Researcher: A tryptophan sits near one end of the helical site on our target, a co-chaperone DjlA N-terminal domain-containing protein. The target sequence is: MLEWLKTNAAKARGTLAAEVAKYRNRTFMEAVANGCALMSAADGEIKSQEKLKMTGFIKGSAELKVFDLDEVIGVFSAACGKFEFDFQIGQAEALKAIGRIKGKDGEARLLVRVVCAVGASDGDFDAKEKAVGRVICLELGLNPADFQL

The starting minibinder, 92 residues long, is: SNNFANESPAERAKRLFLAKIKRLALKYMKQFRKPLREAAKTAGLYKELKEFRRKIKALKASTLSNPKGQEILVSRIEAFMSFLDKVAALED

Predicted complex (target, then binder):
Amino acid sequence: MLEWLKTNAAKARGTLAAEVAKYRNRTFMEAVANGCALMSAADGEIKSQEKLKMTGFIKGSAELKVFDLDEVIGVFSAACGKFEFDFQIGQAEALKAIGRIKGKDGEARLLVRVVCAVGASDGDFDAKEKAVGRVICLELGLNPADFQL
Amino acid sequence: SNNFANESPAERAKRLFLAKIKRLALKYMKQFRKPLREAAKTAGLYKELKEFRRKIKALKASTLSNPKGQEILVSRIEAFMSFLDKVAALED
Repeated sequence: MLEWLKTNAAKARGTLAAEVAKYRNRTFMEAVANGCALMSAADGEIKSQEKLKMTGFIKGSAELKVFDLDEVIGVFSAACGKFEFDFQIGQAEALKAIGRIKGKDGEARLLVRVVCAVGASDGDFDAKEKAVGRVICLELGLNPADFQL
Repeated sequence: SNNFANESPAERAKRLFLAKIKRLALKYMKQFRKPLREAAKTAGLYKELKEFRRKIKALKASTLSNPKGQEILVSRIEAFMSFLDKVAALED
């Protein structure tokens, strides 16, 4: 009975820890997906290449690889759909999702770097994309100069 | 109050996910109840288990639809995880 208790308590602890990690990292996942969507919309057209760049980051992230990629793509696509309906409202909602990680300095700085990498994915990082990056920095309380924005 | 009708798909997914975590924790508490109750040396742990069950079971679905209630559930789950660490470290 004691070995059963010890073994099964360790297993239960591990299972609960994994589920709690998904909850704790969901806000960061949603912020990344919304930031990537906002950056992808900078030229007025959203492309599948931005989804692939974003999902590559998710798969390589210790914090975010626990998420189903279809769910991450779903968050990205929902944000993009709002931009197509009404860009001002869609932008405000995306910035709200991004702003939920304000104060988590490591996550916020990583988000900006990832979003800028998405913006640079098909060539030079242009003025429209840099303007989006600056808006995201300001939402997060970060200095755009730290990211060459 | 219950605001499920105004809930976004993302808010619904979060609430249902936390409800899943709550159900999972209660399932484990049920599995540990009898083994902890049956030995005198674990009687204190059994008392702790009953209190964790009471505190977590008291959090209703409507509580999980707002950020404050979500934080309370997660905090109580993390405290239960620390309790499980104590059980896993038991010595003969």

How do they meet?

Modeller: The binder's first and fourth helices lie along the target, from around Trp4, past Leu16, to Tyr23 and Arg24. All structures and outcomes here are computed, and no experiment backs them. Each mutant is built on the best design so far, the incumbent, and compared with it.

Researcher: Does L24E reduce the binder's affinity?

Modeller: No, predicted affinity seems steady, and the incumbent stays. The first-helix leucine rests on target Leu16; glutamate gives that up and sits near the like-charged target Glu19. Binder Ile77 picks up Leu16, which may compensate.

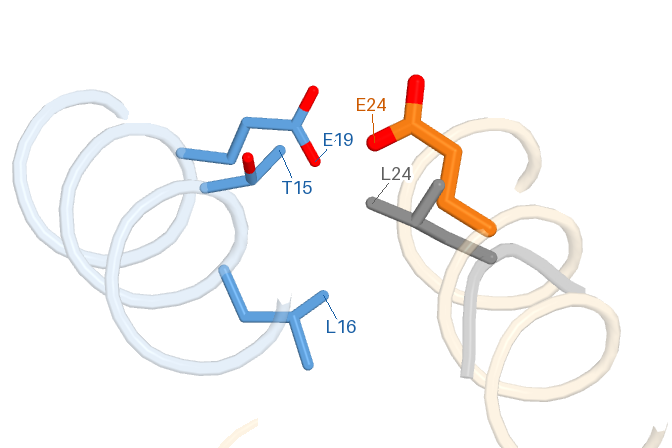
L24E near target Thr15, Leu16 and Glu19, with the old side chain gray, the new one orange and target residues blue. Only one of the repeated predictions is pictured each time, with dashes for its possible hydrogen bonds; the text follows the consensus of the predictions, so the two can differ.

Researcher: How does V74A+I77L+E91S compare with the incumbent?

Modeller: It matches closely in the prediction and is set aside. On the fourth helix, Ala74 still reaches target Tyr23, while Leu77 settles against target Val20, which isoleucine only grazes. Position 91 remains peripheral.

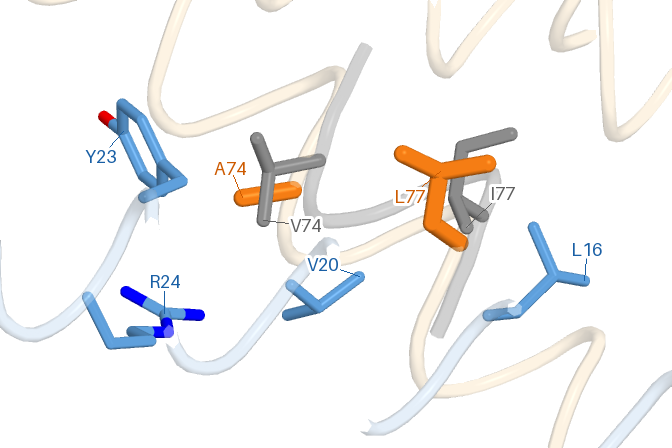
V74A and I77L with target Leu16, Val20, Tyr23 and Arg24.

Researcher: What is the net effect of F32L on binding?

Modeller: None is predicted, so Phe32 stays. Its ring spans target Trp4, Leu5, Asn8, Ala9 and Ala12, whereas leucine just brushes the first two. The contacts don't explain why that loss is tolerated.

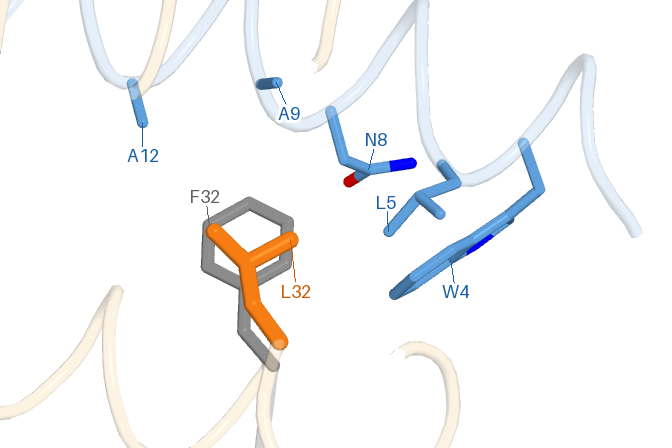
F32L with target Trp4, Leu5, Asn8, Ala9 and Ala12.

Researcher: Does Y28F weaken binding?

Modeller: No, modelled affinity holds, and Tyr28 stays. Either ring lies against target Ala12, Thr15 and Leu16, so the hydroxyl appears dispensable.

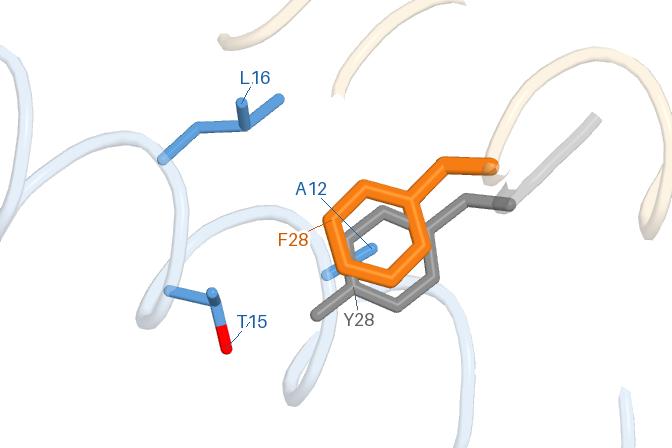
Y28F with target Ala12, Thr15 and Leu16.

Researcher: How does V87Y measure up?

Modeller: It is predicted to be level with the incumbent and isn't kept. Tyrosine, late in the fourth helix, covers target Leu5 and Ala9 just as valine does. The extra bulk fits but finds no new partner.

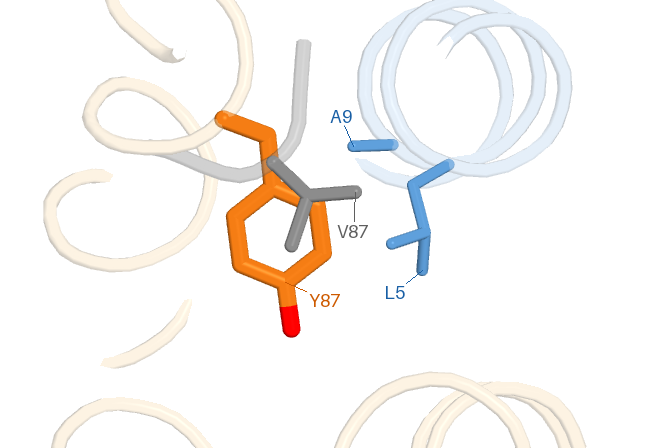
V87Y with target Leu5 and Ala9.

Researcher: What does L36V+M81L+L90G do overall?

Modeller: It has no net effect on computed binding, so the incumbent stands. Val36 retains target Leu5, and Leu81 retains target Arg13, Leu16 and Ala17. Gly90, in the binder's tail, loses packing on target Leu2 and a backbone hydrogen bond to Lys6, perhaps offset by new packing elsewhere.

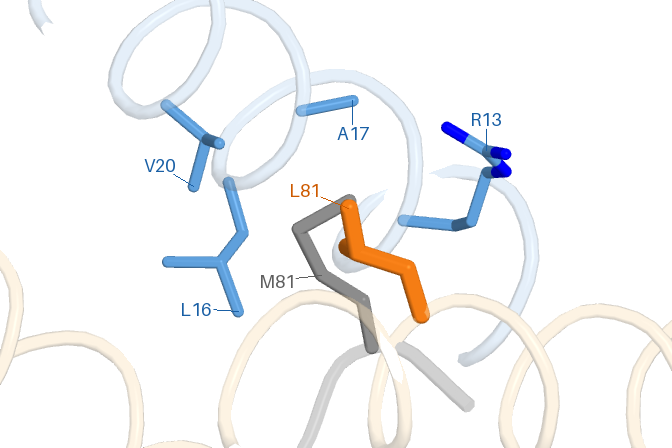
M81L with target Arg13, Leu16, Ala17 and Val20.

Researcher: Does E78F lower affinity?

Modeller: No, predicted affinity seems unchanged, and Glu78 stays. This fourth-helix glutamate leans on target Val20 and forms a salt bridge with target Arg24. Phenylalanine packs against both, plausibly replacing charge attraction with surface contact.

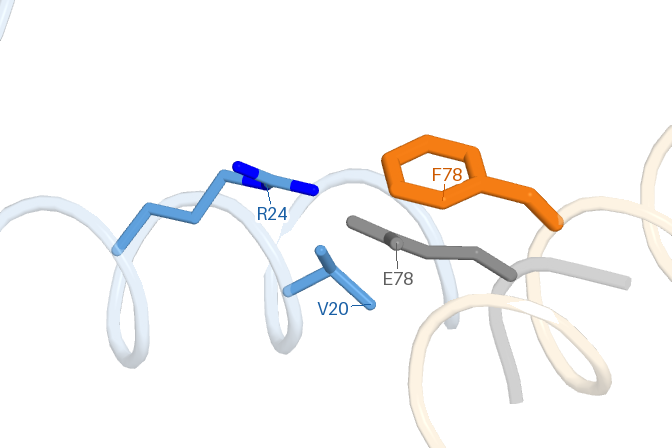
E78F with target Val20 and Arg24.

Researcher: How does L24V+K41L+L90I compare?

Modeller: It is a close match in the model and goes no further. Val24 loosens its hold on target Leu16, and Leu41 has no lasting contact. Ile90 preserves both the packing on target Leu2 and the backbone bond to Lys6.

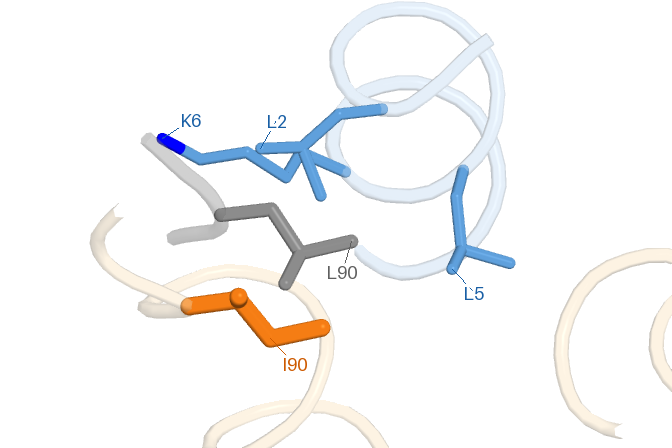
L90I with target Leu2, Leu5 and Lys6.

Researcher: What is the net effect of V74M+E78Y+S82A?

Modeller: No net change is predicted, so none is adopted. The longer Met74 reaches target Val20 as well as Tyr23. Tyr78 keeps Val20 and swaps the salt bridge with target Arg24 for a hydrogen bond. Position 82 stays out of contact.

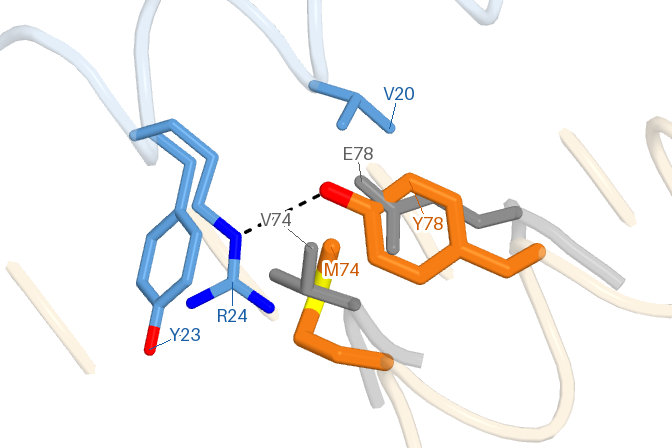
V74M and E78Y with target Val20, Tyr23 and Arg24.

Researcher: Does I21L+E78T+L84T reduce affinity?

Modeller: No, computed affinity seems steady, and the incumbent remains. Leu21 still meets target Glu19, but Thr78 loses its partners, and Thr84 keeps target Ala9 while dropping Ala12 and Arg13. Binder Val74 and Ile77 gain packing, which may mask those losses.

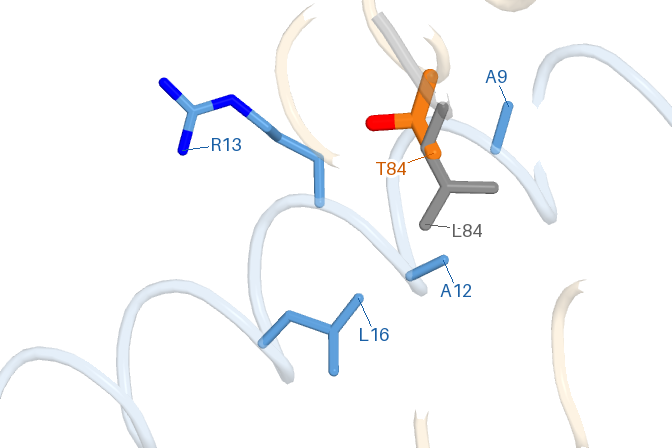
L84T with target Ala9, Ala12, Arg13 and Leu16.

Researcher: How does K14R compare with the incumbent?

Modeller: It outperforms it in the prediction and takes its place. Lysine, on the first helix, only rests on target Tyr23. Arginine keeps that, hydrogen-bonds to target Thr27 and forms a salt bridge with Glu30. Its broad, bond-donating tip probably suits this polar patch, despite lying against the like-charged target Arg100.

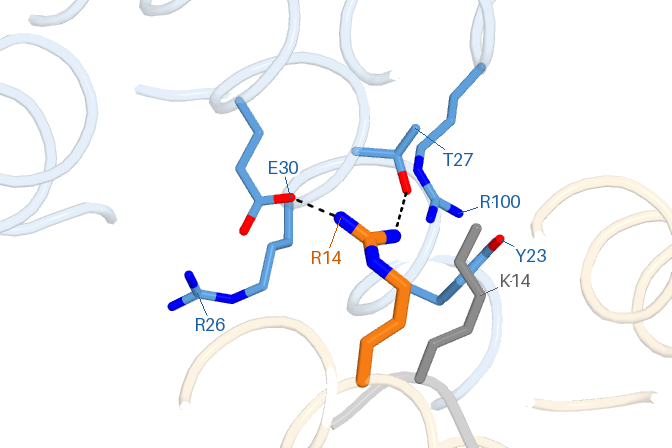
K14R with target Tyr23, Arg26, Thr27, Glu30 and Arg100.

Researcher: What is the net effect of E78D?

Modeller: A net loss in predicted binding, so Glu78 stays. The shorter aspartate still pairs with target Arg24 but no longer reaches Val20. Binder Glu71 also loses its bridge to Arg24, and binder Arg14 its bond to Thr27. Charge alone seems insufficient.

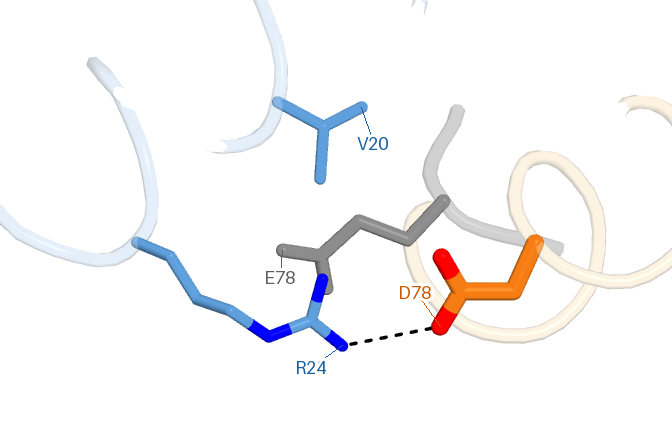
E78D with target Val20 and Arg24.

Researcher: Does E71R weaken binding?

Modeller: No, modelled affinity is steady, and the edit is left behind. The fourth-helix glutamate pairs with target Arg24. Arginine instead bonds to the backbone of target Gly99 and lies along Arg100 and the like-charged Lys102, apparently an even trade.

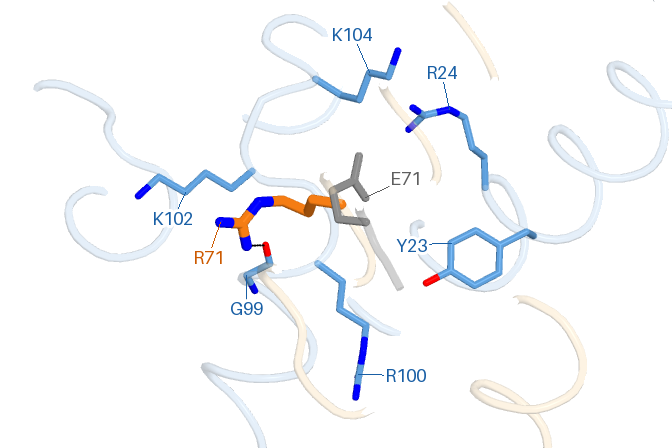
E71R with target Arg24, Gly99, Arg100 and Lys102.

Researcher: How does I56T fare?

Modeller: It is predicted to beat the incumbent and is carried forward. Neither side chain at this second-helix position has a stable target contact, so direct contacts don't explain the gain. Binder Gln31 newly meets target Trp4, and Ile77 meets Leu16, perhaps through a subtle shift of the helices.

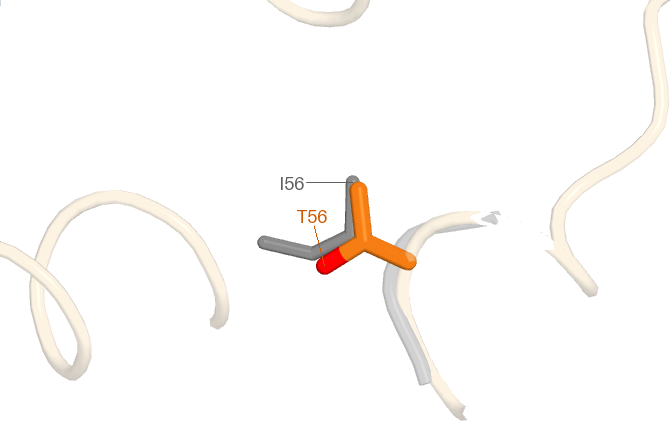
I56T, with no target residue close enough to be drawn.

Researcher: What is the net effect of F17R+A43S+Q70R?

Modeller: A net gain in computed binding, making this mutant the incumbent. Phe17 packs against target Glu19, Lys22 and Tyr23. Arg17 keeps the last two and forms salt bridges with the target's Glu19 and Glu71, though target Lys22 and Arg26 share its charge. Position 70 trades a hydrogen bond to target Arg100 for packing on Tyr23, and position 43 stays clear. The bridges may help, but no edit can be credited alone.

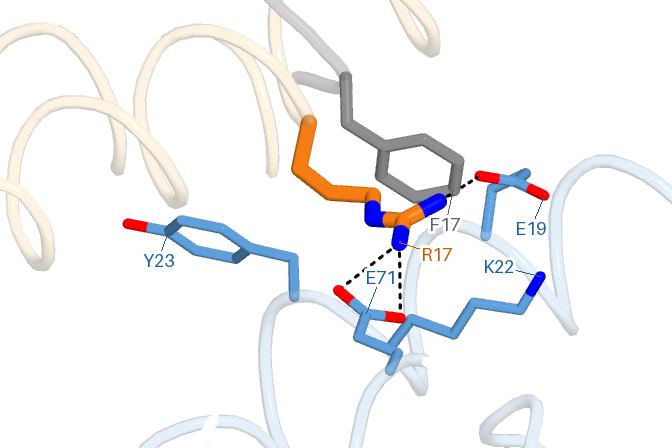
F17R with target Glu19, Lys22, Tyr23 and Glu71.

Researcher: Does R14K reduce affinity?

Modeller: Yes, predicted affinity seems to decrease, so Arg14 stays. Lysine retains only target Tyr23, losing Arg26, the bond to Thr27 and the bridge to Glu30. The charge is the same, which points again to arginine's shape and hydrogen bonding.

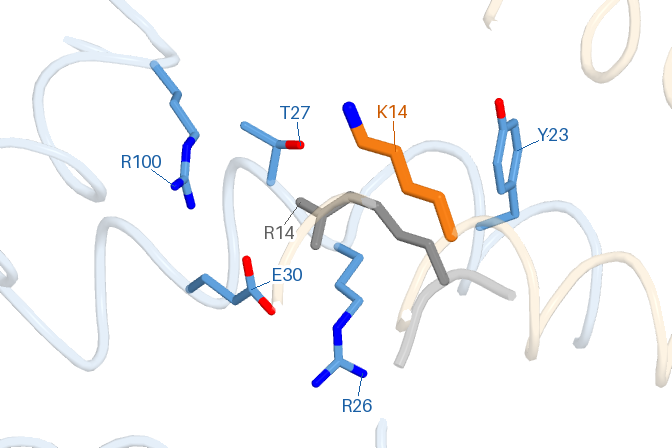
R14K with target Tyr23, Arg26, Thr27, Glu30 and Arg100.

Researcher: How does E78A compare?

Modeller: It falls far short in the prediction and is dropped. Alanine reaches neither target Val20 nor Arg24, which probably hurts. Yet threonine loses both without a net penalty in an earlier design, alongside other edits, so the cost may depend on context.

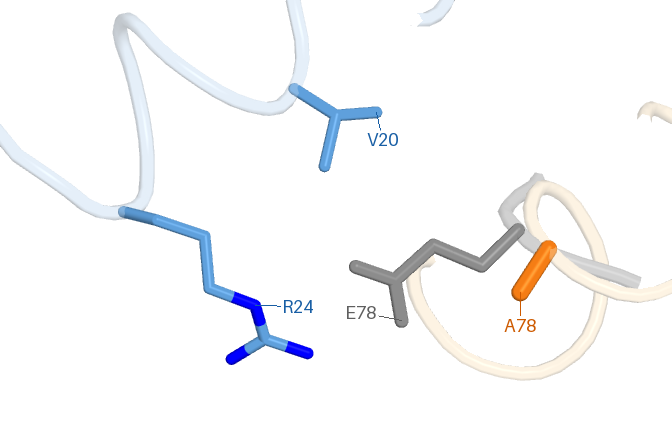
E78A with target Val20 and Arg24.

Researcher: What does L36M do to binding?

Modeller: It has no net predicted effect, so Leu36 stays. Both greasy side chains rest on target Leu5 from the first helix, and seem interchangeable.

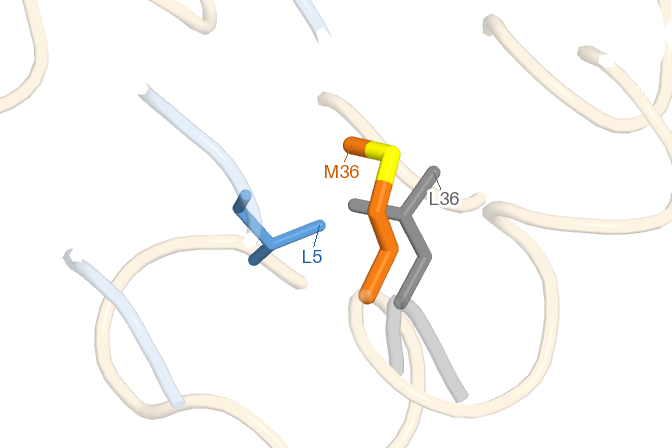
L36M with target Leu5.

Researcher: Which design is best overall?

Modeller: The one carrying K14R+F17R+A43S+I56T+Q70R. It is predicted to bind far better than the start, with a confidently modelled interface. Its sequence is: SNNFANESPAERARRLRLAKIKRLALKYMKQFRKPLREAAKTSGLYKELKEFRRKTKALKASTLSNPKGREILVSRIEAFMSFLDKVAALED

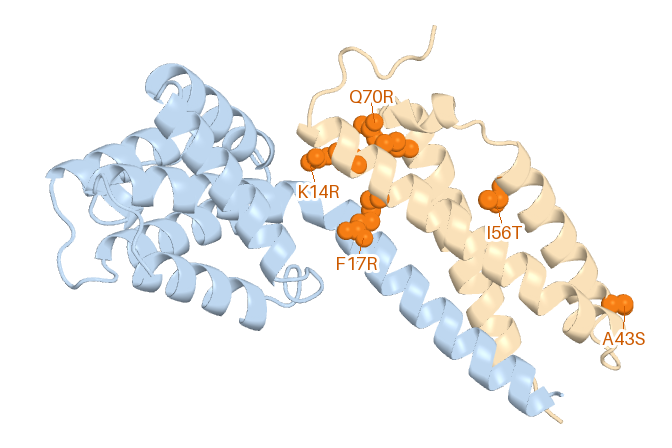
The final complex, with the target pale blue, the binder pale orange and side chains that differ from the start as orange spheres.

Researcher: What does this target want from a binder?

Modeller: The predictions favor a largely nonpolar face with charged residues at one end. Binder Tyr28, Phe32, Leu36, Met81, Leu84 and Val87 cover the target from Trp4 to Ala17, and the nonpolar swaps tried among them change little.

The clearest preferences lie around target Tyr23. Binder position 14 favors arginine, reaching target Thr27 and Glu30. Position 78 favors a side chain long enough to span target Val20 and Arg24: glutamate does so, and aromatic rings hold level in the starting design. Arg17 and Arg70 are favored as a set with Ser43, while Thr56 seems to help indirectly. Avoid lysine at 14, and avoid shortening Glu78 to aspartate or, above all, alanine.